The target is copper resistance protein B from Campylobacterales.

Target sequence: MKKLLTILLAAGSLMASGAGDPLRATLLMDRLEVQSSDGNPLVWDTSGYIGKDYDKLYFYSEGSRTSDESESENELLYSRAVTPFWDLQAGVEYDRAGSLNRTWGVVALQGLAPYFIDTRARLKIGNGAVGANFDFEYEALITQRLILTPRVEIEAYSKEVPQLHKGGGISSAAVGLRLRYEIRREFAPYIGVTYSNSFGKTASKYGGTEDTAFVGGVRFWF

Starting binder: MSYLERVIAIGLRRYRRYNERFPGRPDPSDEEIFRVARRIVARGYPLAQAAKYLFRYLLFGEYDD

Modelled complex:
């Protein structure tokens, strides 16, 4: 049961004010969507934090669920602003794929790359394997409320990770294009299209997963 | 540099680069920038999103709600 999300939602409603460096907390549901793929998976991508301007405790959860299957990646990281554009993060990640699971130590960079591309790069290390994930997103502002968001995600592993059905090498990639309408800054329905594929030994051993899907969902903050 | 200052630096830099390619907008006053940026930061957005909201304010103004 996901009682942690309820606690984070309550913490995200606290508004701190004060001189200098006040304590803040928030929760972002960046994506909560259904995809047209087989099984019509519910996909989520959540982040939240509590902390001050330079030092924060971050939570991340990303995953998918159908009636038959579920998977998720869940992270708890210390995050430190090391430049005006970048945070360096370190902590732990817990991955689930059905009844299987894997725990990793994590180091990540989150920030704004050249050309103002939102970027997160993470390395995860555990049980003799290294995983890498790269996430890139750009917000094209069509109007005050209408935002077009291309996104690219790439995942790779140093060797096979059977607990997650991942092969060594580049494992998967996804590109997406989402158009959101901000009814409020904190609430925006969206539609979009996404393309994903598996590569290398992930594809050959665990089955190719090329998929093009339409998506519909909501993005919101607390 | 504080979180507020990081938000301003990123958002204002993006706005000024936009104006170099598509001129015709004045720079807003420092007081207006800080007032709006404080409001955005108080909502607790992640840095990238906070900076983009400041950029969107500078480009389009406030929402009509």
């Amino acid at each position: 049961m996901k009682k942690l999300l309820t606690i984070l939602l309550a913490a995200g409603s606290l508004m701190a004010s004060g001189a200098g460096d006040p304590l803040r907390a928030t929760l972002l549901m960046d994506r909560l969507e259904v995809q047209s793929s087989d099984g019509n998976p519910l996909v989520w991508d959540t982040s939240g934090y509590i902390g001050k301007d330079y030092d924060k405790l971050y939570f991340y959860s990303e995953g998918s669920r159908t009636s038959d299957e579920s998977e998720s990646e869940n992270e708890l990281l210390y995050s430190r602003a090391v430049t005006p554009f970048w945070d360096l993060q370190a902590g732990v990640e817990y991955d689930r794929a059905g009844s299987l699971n894997r725990t990793w130590g994590v180091v990540a960079l989150q920030g704004l790359a050249p050309y103002f591309i939102d970027t997160r790069a993470r390395l995860k290390i555990g049980n003799g394997a290294v995983g890498a994930n790269f996430d890139f997103e750009y917000e094209a502002l069509i109007t005050q409320r209408l935002i077009l968001t291309p996104r690219v995600e790439i995942e790779a592993y140093s060797k096979e990770v059977p607990q997650l059905h991942k092969g060594g090498g580049i494992s998967s990639a996804a590109v997406g294009l989402r158009l959101r309408y901000e009814i409020r800054r904190e609430f925006a329905p969206y539609i979009g299209v996404t393309y994903s594929n598996s590569f290398g030994k992930t594809a050959s051993k665990y089955g190719g997963t090329e998929d093009t899907a339409f998506v519909g969902g909501v993005r919101f903050w607390f | 540099m504080s979180y507020l200052e990081r938000v301003i630096a990123i958002g204002l830099r993006r706005y000024r680069r936009y104006n170099e390619r598509f001129p015709g907008r004045p720079d807003p006053s420092d007081e207006e920038i800080f007032r709006v940026a404080r409001r955005i930061v108080a909502r607790g957005y992640p840095l990238a999103q906070a900076a983009k909201y400041l950029f969107r304010y500078l480009l389009f103004g406030e929402y009509d709600d």

All structures and binding changes described here are computed predictions, not experimental observations.

## Candidate 1

Problem: Binder Arg6 (helix 1) touches target Ala81 and pairs with Asp87, Val41 (helix 2) contacts target Arg24, and Tyr63 (tail loop) meets target Gln144, Arg145, Glu182 and Arg185. What do R6M, V41Y and Y63I do?

Solution: They are expected to hurt, and no reliable complex emerges. Losing the salt bridge and the tail's ring may both matter.

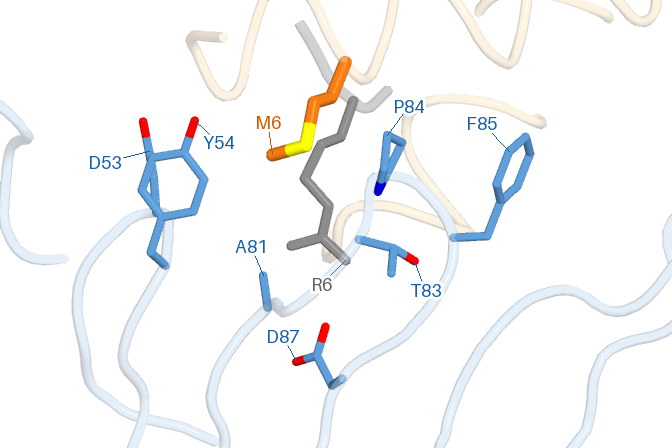
R6M near target Ala81 and Asp87, with the old side chain gray, the new one orange and target residues blue. Only one of the repeated predictions is pictured each time, with dashes for its possible hydrogen bonds; the text goes by what most predictions agree on, which may be fewer bonds.

## Candidate 2

Problem: Binder Gln49 (helix 3) hydrogen-bonds to target Arg219 and touches Trp221, while Gly61 (tail) grazes target Gln144. How do Q49Y, G61T and Y63T fare?

Solution: Affinity is expected to fall. The binder's placement is uncertain, so contacts cannot explain why.

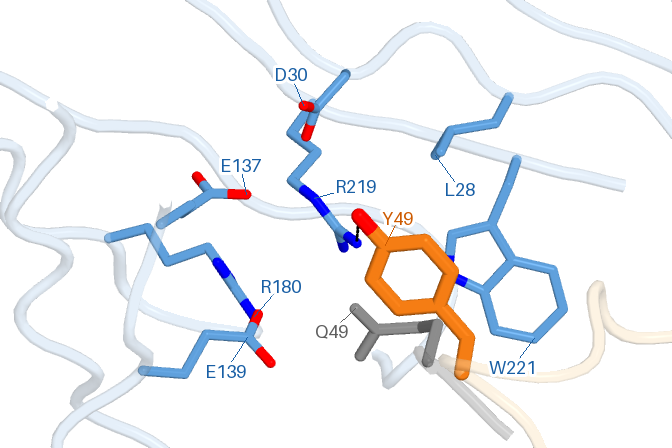
Q49Y beside target Arg219 and Trp221.

## Candidate 3

Problem: In helix 3, binder Lys52 pairs with target Asp118 and Glu139, and Tyr53 rests on target Arg185, hydrogen-bonding to its backbone. What follows from K52Y, Y53E and Y63Q?

Solution: This set is expected to reduce affinity, with no dependable binding mode. Glu53 may be repelled by target Glu182.

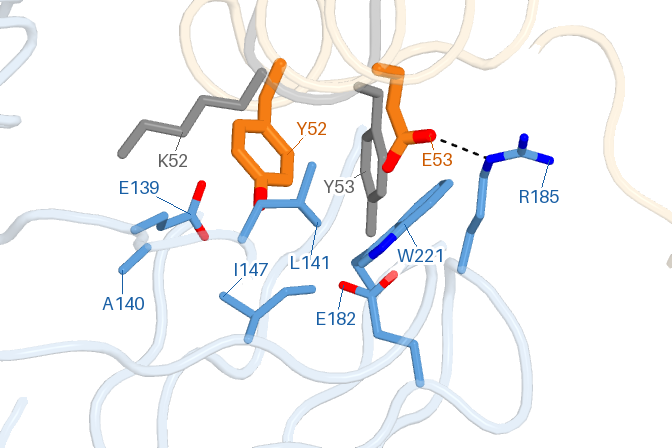
K52Y and Y53E near target Glu139, Glu182 and Arg185.

## Candidate 4

Problem: Binder Arg13 (helix 1) touches target Phe85, Arg43 (helix 2) pairs with target Glu186, and Arg56 (helix 3) touches target Leu141 and pairs with Glu182. What about R13H, R43Y and R56Y?

Solution: The changes are expected to hurt, so the starting binder remains the best design so far. No convincing pose appears, possibly because the salt bridges are gone.

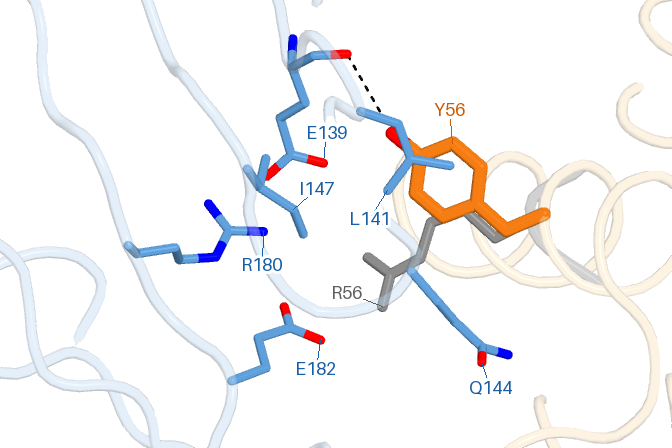
R56Y near target Leu141 and Glu182.

## Candidate 5

Problem: Binder Arg13 lies against target Phe85, and Lys52 between target Asp118 and Glu139. What happens with R13L and K52F?

Solution: The pair is expected to enhance affinity greatly, giving the new best design so far. Leu13 meets target Phe116, and Phe52 covers target Glu139, Leu141 and Ile147. Binder Ile10 also reaches target Phe116, and Arg14 gains target Tyr138. Burying nonpolar surface probably outweighs the lost salt bridges, though neither change is tested alone.

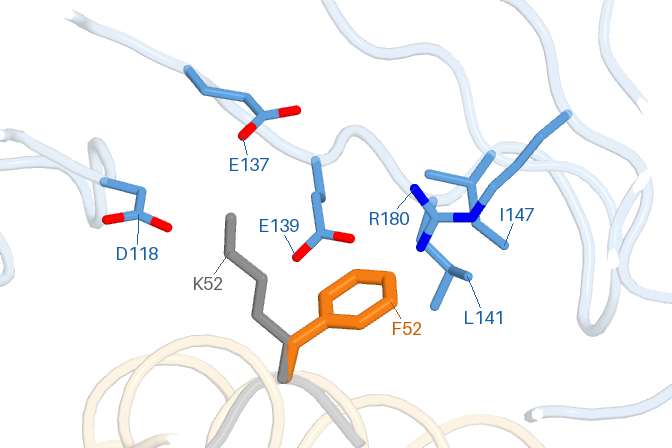
K52F among target Glu139, Leu141 and Ile147.

## Candidate 6

Problem: Binder Tyr3 (helix 1) contacts target Asp53, Tyr45 (loop before helix 3) meets target Arg185, Glu186 and Trp221, and Ala48 (helix 3) touches target Leu112 and Asp118. What do Y3M, Y45A and A48E bring?

Solution: They are expected to help and are carried forward. Met3 and Glu48 keep the old partners, while Ala45 retains only target Trp221. Binder Arg43 gains target Trp221, and Gln49 regains its bond to target Arg219. The smaller residue at 45 may let its neighbours settle, but the contacts offer no clear explanation, especially with Glu48 near acidic target Asp118.

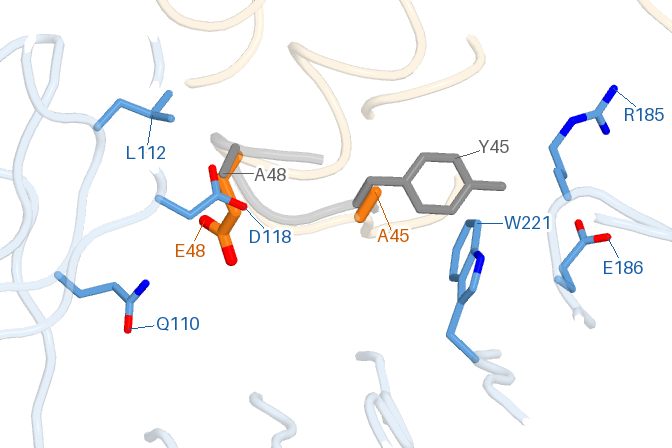
A48E and Y45A near target Leu112, Asp118 and Trp221.

## Candidate 7

Problem: Binder Phe60 (helix 3) covers target Leu141, Thr143 and Gln144. In the tail, Tyr63 lies on target Gln144, Arg145, Arg184 and Arg185, and Asp64 pairs with target Arg145. How do F60Y, Y63F and D64R fare?

Solution: Expected to enhance affinity, this candidate becomes the best design so far. Tyr60 keeps the same partners. Phe63 adds packing on target Glu182 and a backbone hydrogen bond to Arg185, while Arg64 bonds to target Arg145 through its backbone. A better-seated tail may offset the lost salt bridge.

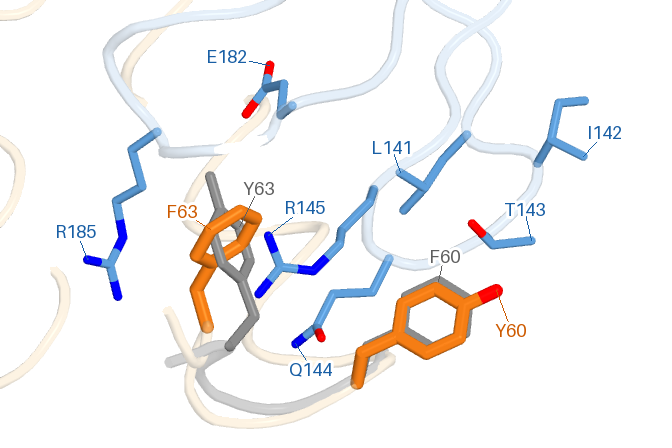
Y63F and F60Y near target Leu141, Gln144 and Arg185.

## Candidate 8

Problem: Binder Leu4 (helix 1) has no lasting contact, the backbone of Gly44 (loop) bonds to target Tyr49, and Tyr53 bonds to target Glu182 and Arg185 and touches Trp221. What do L4Y, G44A and Y53E do?

Solution: They are expected to hurt. Tyr4 reaches target Met15, and Ala44 bonds to target Thr26 instead. Glu53 keeps only target Trp221, and its lost hydrogen bonds are a plausible cost.

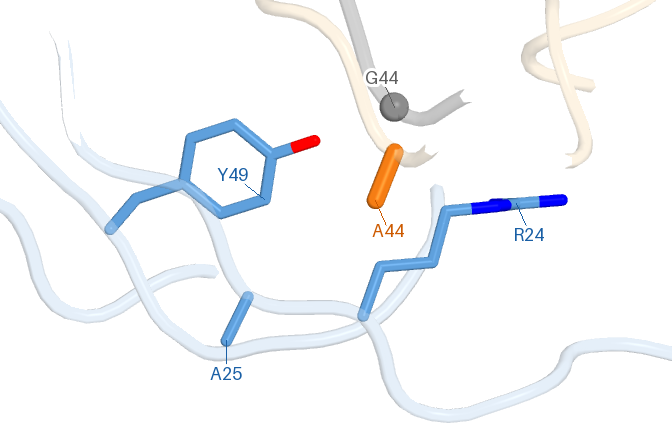
G44A near target Arg24 and Tyr49.

## Candidate 9

Problem: Binder Arg56 pairs with target Glu182 and touches Leu141 and Gln144, while Tyr60 and Phe63 flank target Gln144. What comes of R56H, Y60W and F63Q?

Solution: Affinity is expected to drop. Trp60 keeps its partners, but His56 trades the salt bridge for a hydrogen bond to target Arg185, and Gln63 holds only target Gln144. Either loss could be responsible.

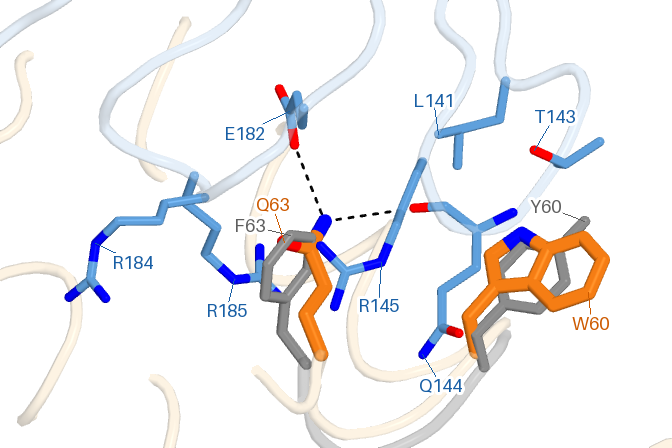
F63Q and Y60W near target Leu141, Gln144 and Arg185.

## Candidate 10

Problem: Binder Leu13 touches target Phe116, Phe52 covers target Leu141 and Ile147, and Phe63 lies among the target's loop arginines. What about L13F, F52A and F63H?

Solution: These are expected to hurt badly, leaving no trustworthy pose. Alanine is probably too small to cover the patch under position 52.

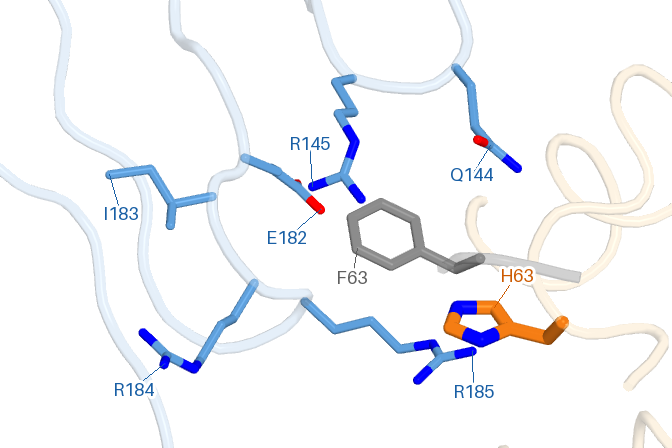
F63H, overlaid on the earlier design's pose, near target Arg145 and Arg185.

## Candidate 11

Problem: Binder Pro46 (loop) brushes target Thr26, Tyr49 and Tyr58, Phe55 (helix 3) rests on target Leu141, and Phe63 spans both target loops near the tail. How do P46S, F55L and F63T fare?

Solution: A large reduction in affinity is expected. Ser46 only skims target Tyr58, Leu55 loses steady contact, and Thr63 touches just target Gln144. The smaller side chains probably cannot replace the rings' packing.

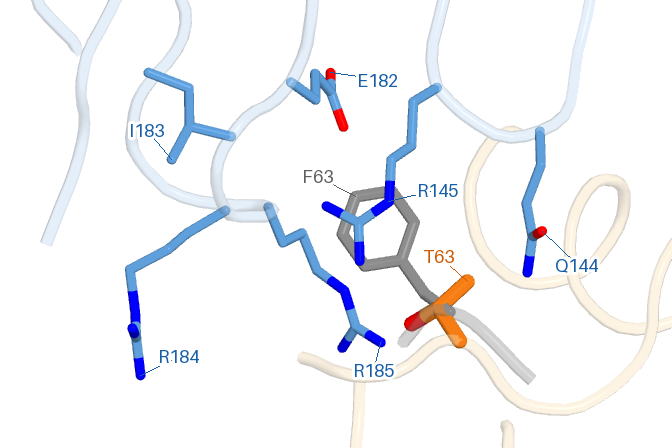
F63T near target Gln144, Arg145 and Arg185.

## Candidate 12

Problem: Binder Arg6 pairs with target Asp87 and bonds to the backbone of Thr83 and Pro84. Leu47 (helix 3) touches target Phe85 and Leu112, and Tyr53 bonds to target Glu182 and Arg185. What do R6Y, L47I and Y53V do?

Solution: They are expected to reduce affinity sharply, and the complex cannot be placed reliably. Tyr6 cannot form the salt bridge, nor Val53 the side-chain hydrogen bonds, which may explain the loss.

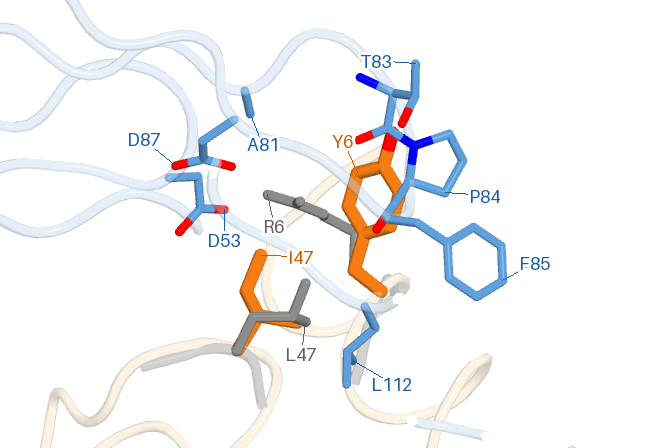
R6Y and L47I, overlaid on the earlier design's pose, near target Phe85, Asp87 and Leu112.

## Candidate 13

Problem: Binder Ala42 (helix 2) grazes target Arg24, Gly44 bonds to target Tyr49, and Phe52 covers target Leu141 and Ile147. What follows from A42Y, G44W and F52D?

Solution: The set is expected to hurt severely, and no credible pose results. Trp44 may crowd the turn, and Asp52 would put a negative charge beside target Glu139.

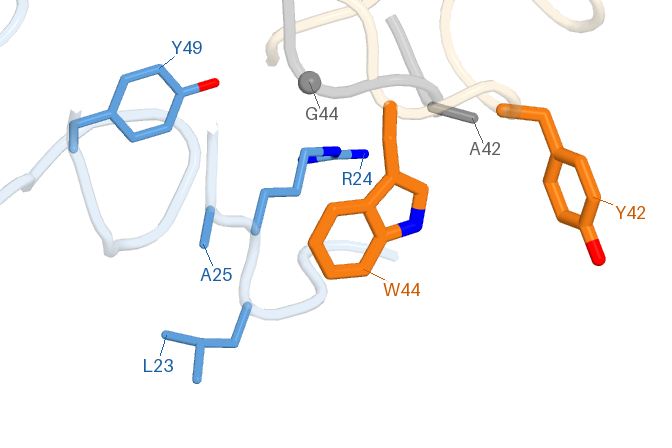
G44W and A42Y near target Arg24 and Tyr49.

## Candidate 14

Problem: Binder Arg6 pairs with target Asp87, Phe52 meets target Ile147, and the backbone of Glu62 (tail) bonds to target Gln144. What happens with R6W, F52I and E62R?

Solution: Affinity is expected to fall steeply, with the binding mode unresolved. Tryptophan cannot supply arginine's charge, and isoleucine, though nonpolar, may lack phenylalanine's reach.

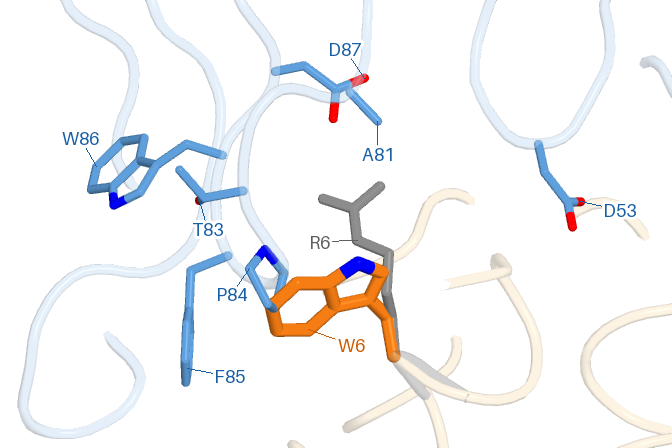
R6W, overlaid on the earlier design's pose, near target Pro84 and Asp87.

## Candidate 15

Problem: Binder Arg43 pairs with target Glu186, Gln49 bonds to target Arg219, and Phe63 reaches from target Gln144 to Arg185. What do R43H, Q49D and F63W bring?

Solution: They are expected to hurt greatly. His43 touches only target Trp221. Asp49 pairs with target Arg219 but sits near acidic Glu139, and Trp63 loses target Gln144, Arg145 and Arg184. The new salt bridge apparently cannot offset these costs.

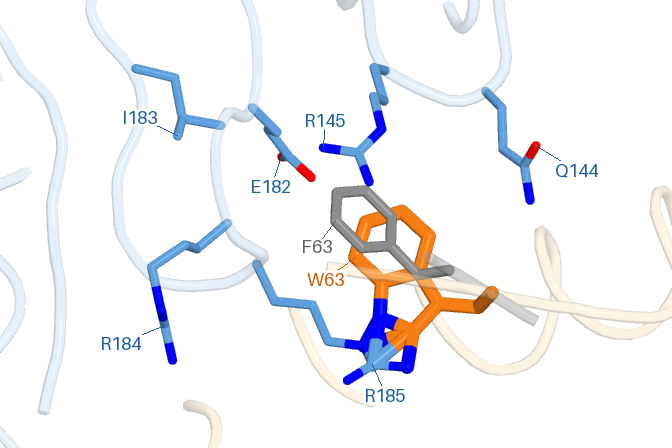
F63W near target Gln144, Glu182 and Arg185.

## Candidate 16

Problem: In helix 1, binder Ile10 touches target Phe85, Leu112 and Phe116, and Arg17 also meets target Phe116. Tyr60 covers target Leu141, Thr143 and Gln144. How do I10H, R17Q and Y60D fare?

Solution: They are expected to reduce affinity substantially. Gln17 keeps its partner, but His10 loses target Phe116 and Asp60 retains only target Gln144. These more polar residues probably suit the nonpolar patches poorly.

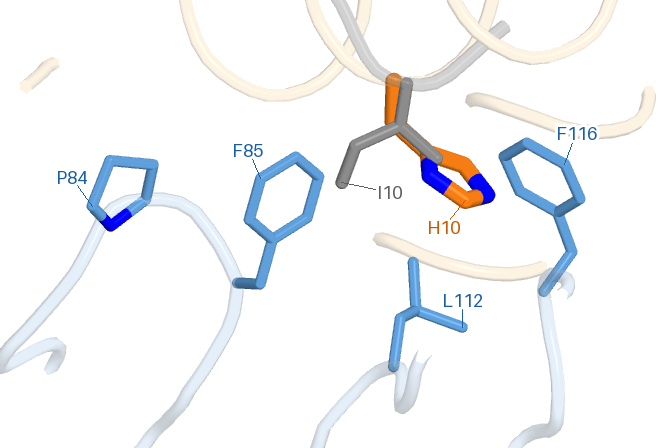
I10H among target Phe85, Leu112 and Phe116.

## Candidate 17

Problem: Binder Phe55 and Arg56 both touch target Leu141, and Arg56 also engages target Gln144 and Glu182. What do F55L and R56K do?

Solution: The pair is expected to hurt considerably. Leu55 again makes no steady contact. Lys56 keeps target Leu141 and the salt bridge but loses target Gln144, and nearby tail hydrogen bonds disappear. Preserving charge and nonpolar character seems insufficient without the right shape.

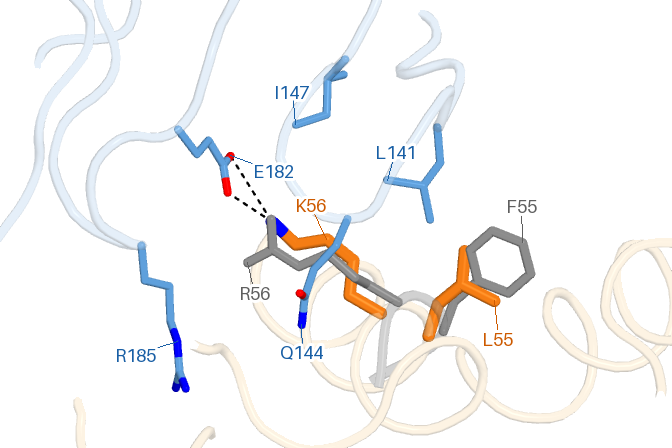
R56K and F55L near target Leu141, Gln144 and Glu182.

## The resulting design

Candidate 7 is the best overall, with a confidently modelled interface and far higher expected affinity than the start. It carries Y3M, R13L, Y45A, A48E, K52F, F60Y, Y63F and D64R.

Final sequence: MSMLERVIAIGLLRYRRYNERFPGRPDPSDEEIFRVARRIVARGAPLEQAAFYLFRYLLYGEFRD

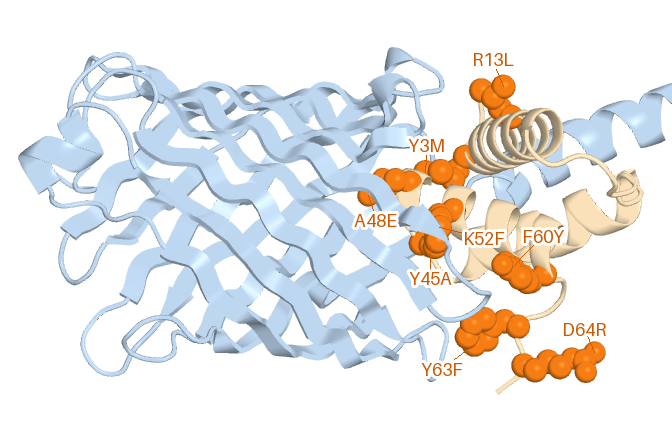
The final complex, with the target pale blue, the binder pale orange and side chains that differ from the start as orange spheres.

Because changes always come in groups, preferences at single positions are inferences. The predictions favor covering two nonpolar patches on the target: Phe85, Leu112 and Phe116 with binder Ile10, Leu13 and Leu47, and the surface around Leu141 and Ile147 with binder Phe52, Phe55 and Tyr60. Binder Phe63 suits the space between the target's Gln144 and Arg185 loops.

Around these patches, they favor binder arginines at 6, 43 and 56, facing target Asp87, Glu186 and Glu182. They also favor binder Gln49 and Tyr53 for hydrogen bonds, and glycine in the turn at 44. They disfavor shrinking the interface rings, placing polar residues on the nonpolar patches, and adding acids at binder positions 49, 52 or 53, near the target's glutamates.